Design review of an antibody Fv against an ECF-like sigma-70 HTH domain

The target is an RNA polymerase sigma-70 ECF-like HTH domain-containing protein from the Bacteroidota/Chlorobiota group, possibly represented here by one domain. Its site is mostly helical and rich in arginine and lysine.

Target sequence: MTLEEALAQPSARLELLLDLDEALNRLGELDERLVQVVEYHFFAGLSQQEIADKLGVSVRTVRRDWIKAKAWLTRELRAYDPDPPNR

Starting Fv: VH: EVQLVQSGAEVKKPGASVKVSCKASGYTFTDYDIYWVRQAPGQGLEWIGEIDPESLETNFNEKFKSRATLTVDTSTSTAYLELSSLRSEDTAVYYCARGDVDKYWGQGTLVTVSS VL: DIQMTQSPSSLSASVGDRVTITCKASQNVISGYAWFQQKPGKAPKGLIYSNDFLVSGVPSRFSGSGSGTDFTLTISSLQPEDFATYYCQQDSDDSDTFGQGTKVEIK

Folding the sequences together gives this model.
Amino acid sequence: MTLEEALAQPSARLELLLDLDEALNRLGELDERLVQVVEYHFFAGLSQQEIADKLGVSVRTVRRDWIKAKAWLTRELRAYDPDPPNR
Amino acid sequence: EVQLVQSGAEVKKPGASVKVSCKASGYTFTDYDIYWVRQAPGQGLEWIGEIDPESLETNFNEKFKSRATLTVDTSTSTAYLELSSLRSEDTAVYYCARGDVDKYWGQGTLVTVSS
Amino acid sequence: DIQMTQSPSSLSASVGDRVTITCKASQNVISGYAWFQQKPGKAPKGLIYSNDFLVSGVPSRFSGSGSGTDFTLTISSLQPEDFATYYCQQDSDDSDTFGQGTKVEIK
């Protein structure tokens, strides 16, 4: 199950959001721009172009940041999940 | 398992074009970019560009932008790099890779440009 | 484009040695440096991404460190399978650039 699919499930939503917030705090200690990309995507619902405009970077940079952030978060949240779904 | 299998070696004359294929398997092809890099004999790695198989958007190293074309065929899960107006300095091993942090690489395709 | 300069260009080392390879960027790189290993006749293999994250399956003797313009790959105890060429890479701007490579040879 992808991160986006997990966030769409009503029954797991609050617990996952709390874990995500904690993981984002840890990610922010490493790279704040990755956190900004994630937050604009999930919580503000911005497109990659809109995020690029907000951050003053190219769309390619936002796309690359998203790939890195998704990989990091998937690892952090999968390590918490005792039975992670097949990706 | 994730695999990227590239087409065989090519020998070309200056001024010609070459088209290298990269067939992906073991994952959903449209979920990841296809990344292209080359390596001249005895030299380092050089990024060429990438393509998103879902949107067909591309990004290129400016050095190659006028001569390189990236395409995909989603029905066969295959990506293509075409490089035109070949010169001897284009002699290199060309690699495709899945555009992820854990990059899975093809085996490489040697393109030799000589008269 | 951000230029990446590795040093040294080559080094000789023995099994068990601590090996350090440095990479300098022409501009700050916040989140985008990576390290790759390549053996002769083979495709590159990822070691480190996003500054200091190990690629899955990479032994813990490999570590990445650094910030801004200065990045370091460290192999804490060199093993026979570690004799290879190592490349740094940045991908935090509109194009990717690689260092020139560092060849690690048997002393």

Numbering is sequential along each chain. All structures, and all verdicts on whether an edit helps or harms binding, come from computation rather than measurement.

In the starting model, heavy D33 and D52 form salt bridges with target R63, heavy E50 and light D96 with target R60, and light D91 with target R64 and K68. Each variant is compared with the parent sequence, the best design up to that point.

Light N51D/S92R ranks lower than the starting design. Light N51 has no steady contact, and light S92 only grazes target R33, T61 and K68. The variant yields no reliable pose, so contacts cannot explain the result, and neither edit is kept.

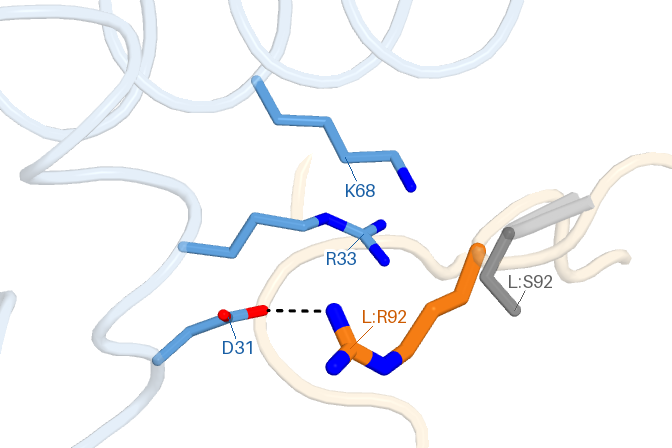
Light S92R near target D31, R33 and K68, with the old side chain gray, the new one orange and target residues blue. Only one of the repeated predictions is pictured each time, with dashes for its possible hydrogen bonds; the text counts only contacts that most of the models share.

Heavy E50D/D52Y/N59Q with light I30G outperforms the parent sequence in silico. The shorter acid at heavy 50 pairs with target R64 as well as R60. Heavy Y52 gives up the salt bridge to target R63 but still packs against it, as aromatic rings often do with arginine, and heavy Q59 stays against target R60. Light G30 hardly touches the target, though its neighbor S31 gains a backbone hydrogen bond to target D31, perhaps because the loop has more room. All four edits are carried forward.

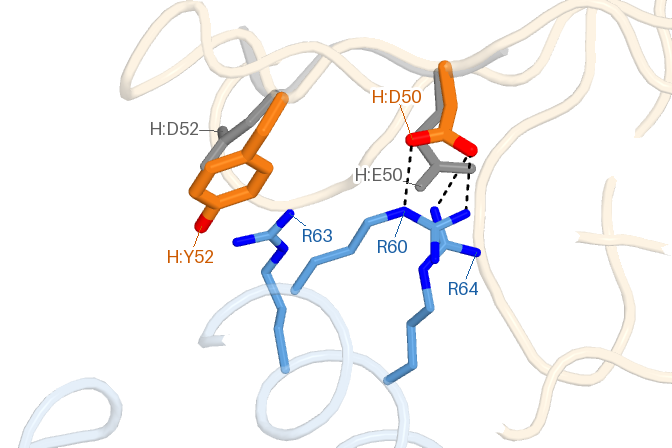
Heavy E50D/D52Y with target R60, R63 and R64, the old binder laid onto the new pose.

Heavy Y52D with light G30I, a reversal of two of those edits, ranks far worse. Heavy D52 regains its salt bridge to target R63, but the pose shifts. Heavy D50 loses its pairing with target R64, and light S31 its backbone bond to target D31. At least one of heavy Y52 and light G30 therefore seems important, and both stay.

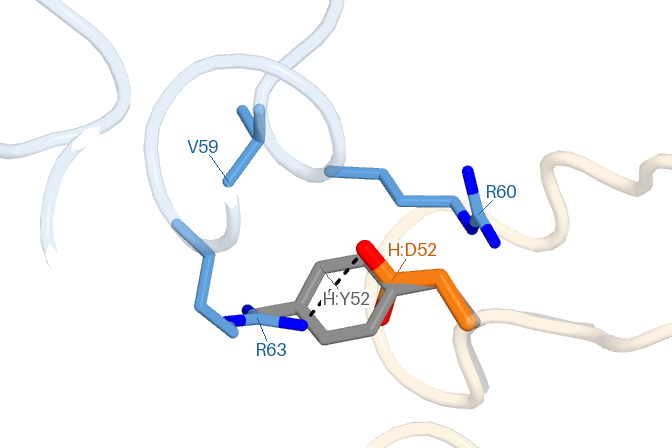
Heavy Y52D with target V59, R60 and R63, the old binder laid onto the new pose.

Light F53R/S92T ranks level with the parent sequence and is not adopted. Light R53 still lies against target W72, exchanging the ring's contact with target R75 for a salt bridge to target E76. Light T92 keeps the backbone hydrogen bond that serine now makes to target R33, and light D93 pairs with that arginine. The added charge pairs bring no net predicted gain.

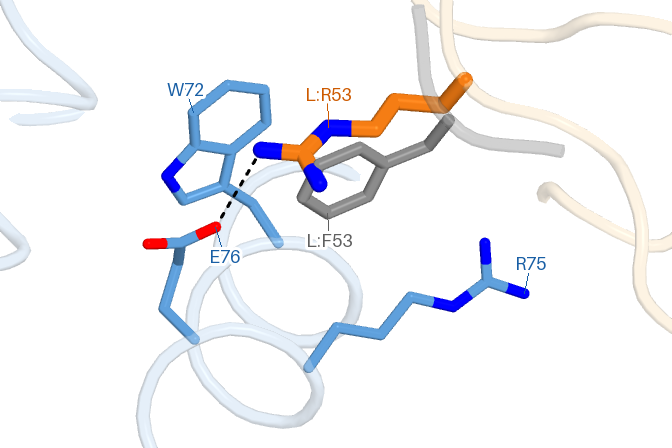
Light F53R with target W72, R75 and E76.

Light S31T/S92Y is superior by the score. Light T31 keeps serine's packing against target L30 and D31 and its hydrogen bonds to the latter. Light Y92 retains the backbone bond to target R33 and adds packing against it. Meanwhile heavy Y35 and D50 move closer to target R60, and heavy D50 loses its salt bridge to target R64. The extra aromatic contact may help, but the two edits are not separated, and both enter the parent sequence.

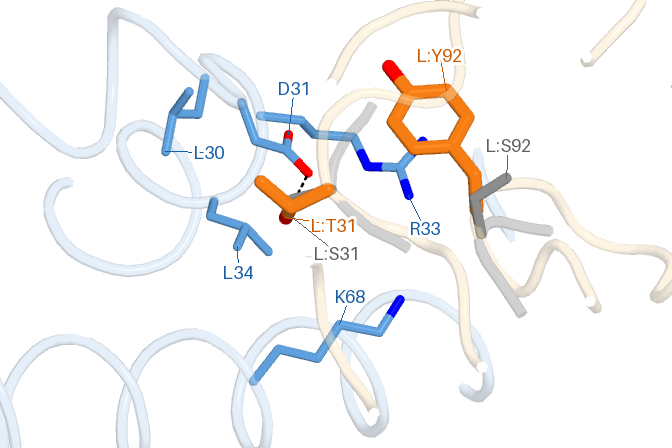
Light S31T/S92Y with target L30, D31, R33, L34 and K68.

With heavy Y35D/Y52W, the rank is essentially unchanged. Heavy Y35 packs against target R60 and hydrogen-bonds to target R64, whereas aspartate offers a salt bridge to the latter. Heavy W52 covers target R63 as tyrosine does, suggesting that either ring can serve. Some light-chain contacts with target R64 and K68 disappear, and the parent sequence stands.

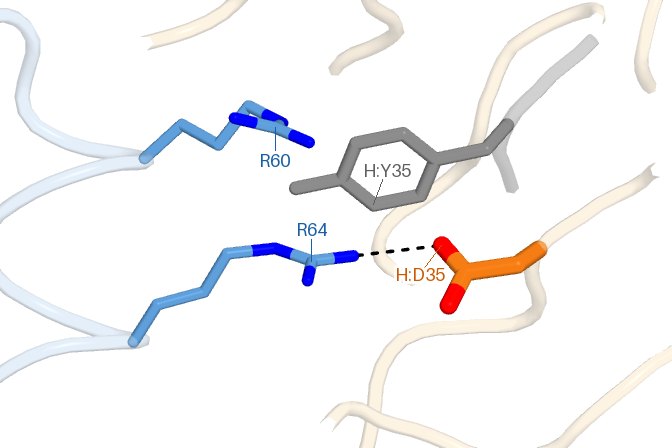
Heavy Y35D with target R60 and R64.

Heavy V101M with light Y49M/F53I/Y92K also ties with the parent sequence. Heavy M101 loses valine's contact with target I67, and light 49 remains marginal. Light I53 covers target A71 and W72 but no longer R75. Light K92 keeps its backbone bond to target R33 while putting a positive charge beside it. New salt bridges from light D91 to target R64 and light D93 to target R33 may offset these costs. Nothing is carried forward.

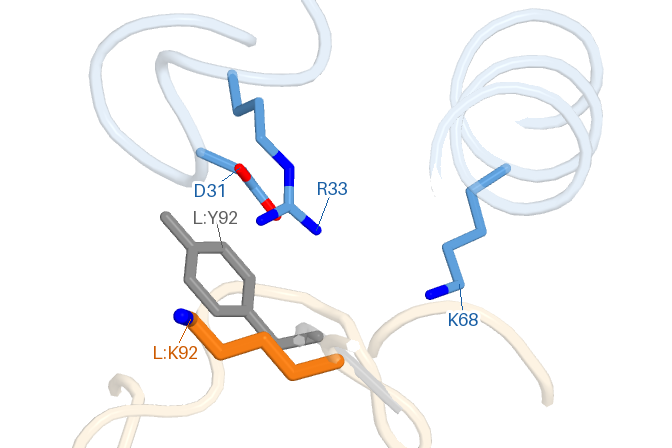
Light Y92K with target D31, R33 and K68.

Heavy D50E/G99Q with light T31S/F53K underperforms in silico. Heavy E50 and light S31 make the same kinds of contact as the residues they replace, and heavy Q99 just reaches target R64 and I67. Light K53 gives up target A71 and pairs with target E76. Heavy Y35 loses its hold on target R60 and R64, which may contribute, although no single edit can be blamed.

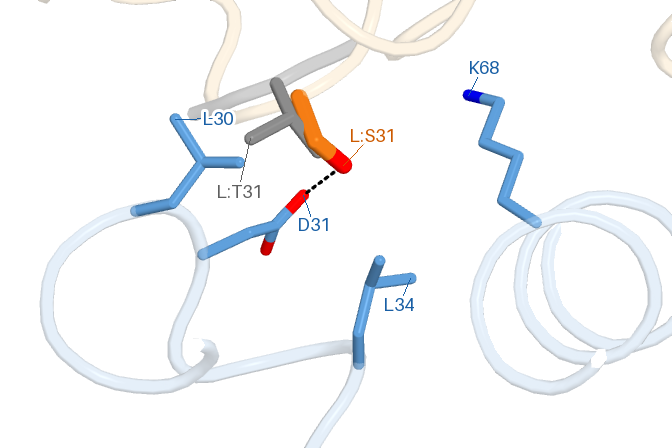
Light T31S with target L30, D31, L34 and K68.

Heavy D50E with light G30I/T31S/F53K ranks far lower than the parent sequence. Heavy E50 still pairs with target R60, but light K53 touches only target W72. Light I30 presses against target D31, and light S31 loses its backbone bond to that residue. The same bond vanishes in the earlier return to isoleucine, so a branched side chain at light 30 may hinder the loop's approach.

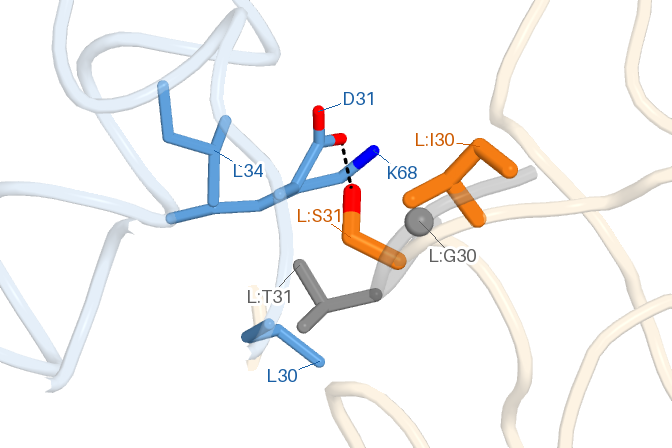
Light G30I/T31S with target L30, D31, L34 and K68.

Light Y49W/Y92E is inferior by the score, and the parent sequence is retained. Where light Y49 only brushes target A71, tryptophan packs against target K68 and A71. Light E92 adds a salt bridge to target R33 but also sits near target D31 and D65. Repulsion from these two acids could outweigh the new contacts, though the tryptophan may share responsibility.

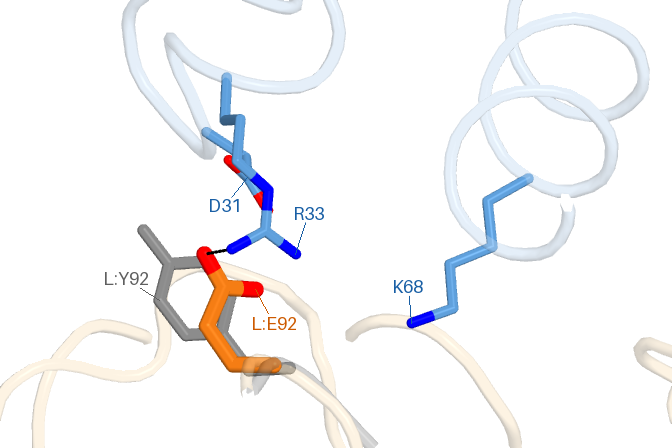
Light Y92E with target D31, R33 and K68.

Heavy D33N with light Y49K ranks neither better nor worse and is set aside. The neutral amide at heavy 33 loses the salt bridge to target R63, and light K49 makes no steady contact. That bridge appears dispensable here, perhaps because other heavy-chain residues also engage target R63.

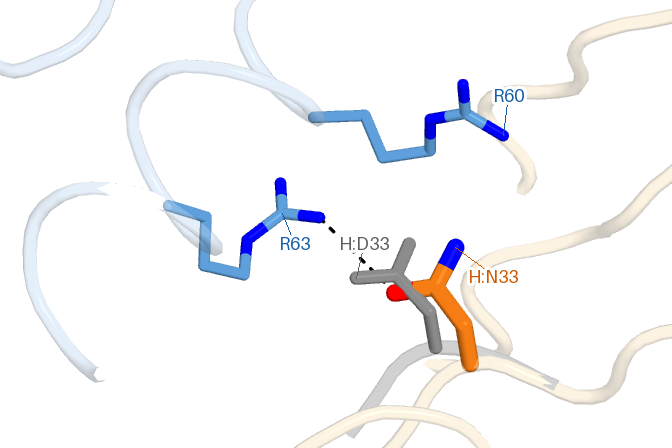
Heavy D33N with target R60 and R63.

Heavy G99Q with light Y33V ranks higher and becomes the parent sequence. Heavy Q99 only skims target R64, and light 33 has no steady target contact before or after. Light Y49 now packs against target A71, but the contacts explain little of the gain. An effect on loop support is possible. Since heavy G99Q also appears in a lower-ranked variant, it is no guarantee of improvement.

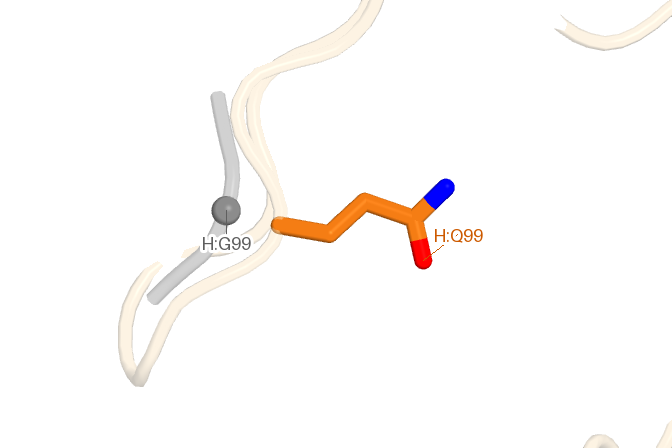
Heavy G99Q, with no target residue close enough to be drawn.

Light Y92K/D94Y ranks worse. Light K92 pairs with target D31 but again brings like charge close to target R33. Light D94 packs against target V57 and S58 and hydrogen-bonds to target S58, R60 and T61, while tyrosine merely grazes the last two. Because light K92 is tolerated in an earlier combination, losing this small acid's network is the likelier cause.

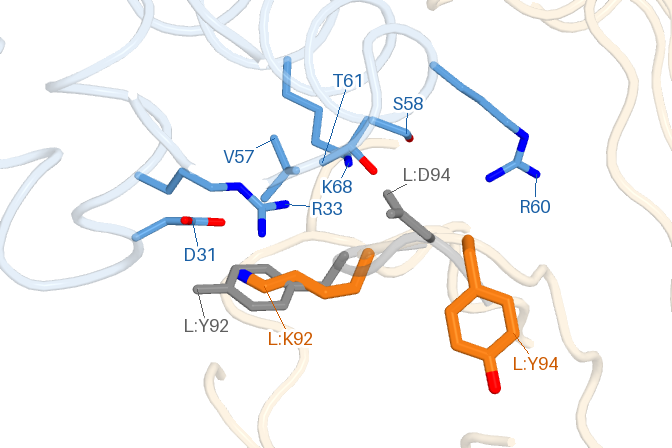
Light Y92K/D94Y with target D31, R33, V57, S58, R60, T61 and K68.

Heavy E57D/Q59N with light T31S/F53K underperforms by a wide margin in silico. The shortened heavy residues keep their respective contacts with target R63 and R60, and light S31 keeps those with target L30 and D31. Light K53, however, leaves target A71 and W72, while light Y49 and S50 lose contact with the same helix. Thinner packing there may matter, but all three variants with light F53K also carry light T31S, so their effects cannot be separated.

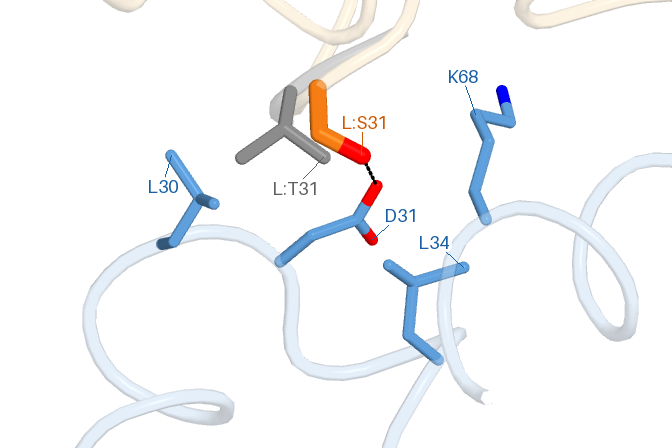
Light T31S with target L30, D31, L34 and K68.

Heavy D33Y with light D91S falls below the parent sequence by the score. Heavy Y33 replaces the salt bridge to target R63 with a hydrogen bond and packs against target R60 and R63. Light S91 preserves the backbone bonds to target R64 and K68, but offers the lysine only a hydrogen bond in place of a salt bridge. Given the earlier tolerance of heavy D33N, the lost charge at light 91 is a plausible cause, though tyrosine's bulk could also count.

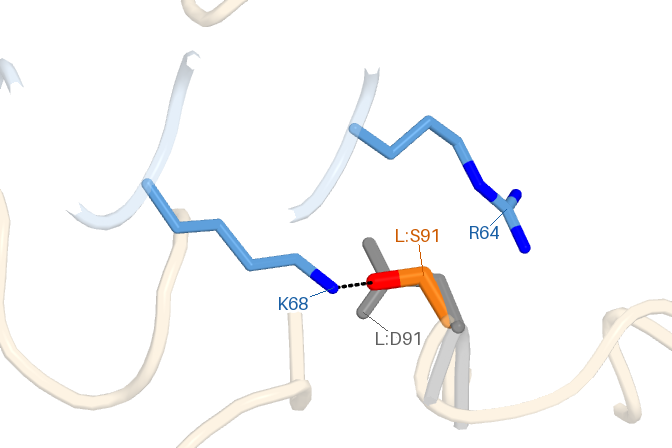
Light D91S with target R64 and K68.

Heavy D33L/Y35F with light D52Y/D91N ranks much worse. Heavy L33 packs against target R60 and leaves R63, and heavy F35, lacking the hydroxyl, has no steady contact. Light Y52 trades a salt bridge with target R75 for packing against target L30 and W72. Light N91 hydrogen-bonds to target K68 but cannot balance its charge. Removing three acids from opposite so basic a surface probably costs more than the new packing returns.

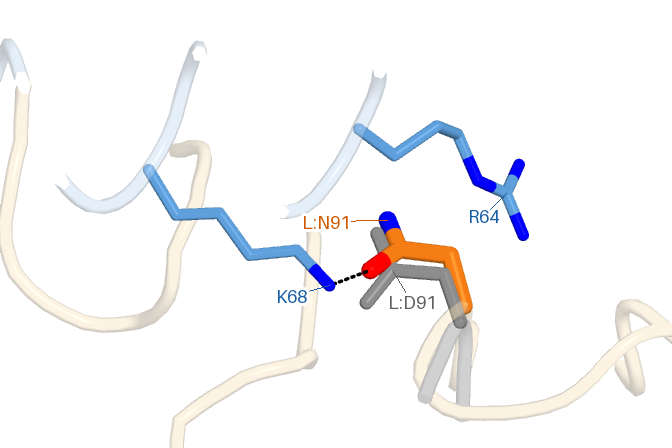
Light D91N with target R64 and K68.

Heavy Y35M/D50N with light G32D/D91L is greatly inferior by the score. Heavy M35 loses steady contact, heavy N50 loses the salt bridge to target R60, and light L91 no longer engages target K68. Light D32, replacing a glycine that scarcely touches the target, pairs with target R33 and K68 but lies close to target D31 and D65. Next to it, light T31 loses its contacts with target D31. An acid at this new position apparently cannot make up for those removed.

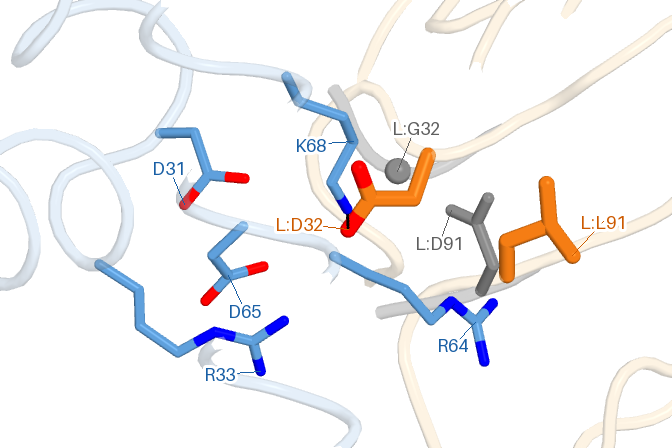
Light G32D/D91L with target D31, R33, R64, D65 and K68.

Light T31K/D94E ranks far below the parent sequence. Light K31 keeps the backbone bond to target D31 but loses the side-chain bond, extending toward target W72 and the like charge of R75. Light E94 gains a salt bridge to target R60, yet loses packing against target V57 and S58 and the bond to the latter's backbone. Both positions seem to suit short side chains, although either edit could dominate the loss.

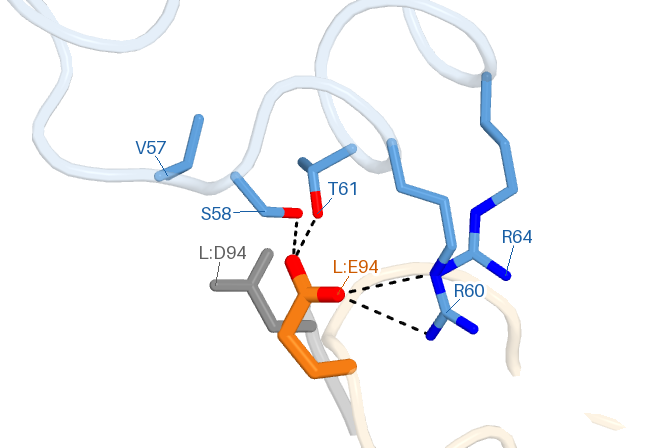
Light D94E with target V57, S58, R60, T61 and R64.

The best design overall carries heavy E50D/D52Y/N59Q/G99Q and light I30G/S31T/Y33V/S92Y. It ranks far higher than the starting design, and its predicted interface is confident.

Final Fv: VH: EVQLVQSGAEVKKPGASVKVSCKASGYTFTDYDIYWVRQAPGQGLEWIGDIYPESLETQFNEKFKSRATLTVDTSTSTAYLELSSLRSEDTAVYYCARQDVDKYWGQGTLVTVSS VL: DIQMTQSPSSLSASVGDRVTITCKASQNVGTGVAWFQQKPGKAPKGLIYSNDFLVSGVPSRFSGSGSGTDFTLTISSLQPEDFATYYCQQDYDDSDTFGQGTKVEIK

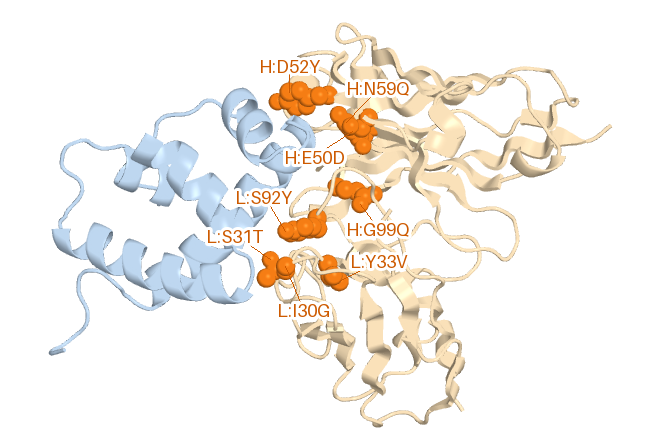
The whole final complex, with the target pale blue, the binder pale orange and side chains that differ from the start as orange spheres.

The predictions favor well-placed acids and aromatic rings against this target's basic helix. Aspartates at heavy 50 and light 96 meet target R60, light D96 also serves target R64, and light D91 pairs with target K68. Target R63 takes a ring at heavy 52 and the acid at heavy 57, with heavy D33 seemingly less essential. Light D94 supplies a compact hydrogen-bonding side chain around target S58 and T61.

Around target L30, D31 and R33, the favored arrangement is glycine at light 30, a small hydroxyl side chain at light 31 and tyrosine at light 92. Light F53 covers target A71, W72 and R75, beside the salt bridge from light D52, although arginine and isoleucine at light 53 appear in level-ranked variants. Heavy Q99 and light V33 are favored as a pair despite making almost no contact.

Because every variant combines edits, the cautions are inferences. The predictions argue against neutralizing light D91, enlarging light 30, 31 or 94, combining light T31S with F53K, and placing acids at light 32 or 92, near target D31 and D65. An extra salt bridge is not by itself a sign of stronger predicted binding, particularly when it displaces close packing or brings like charges together.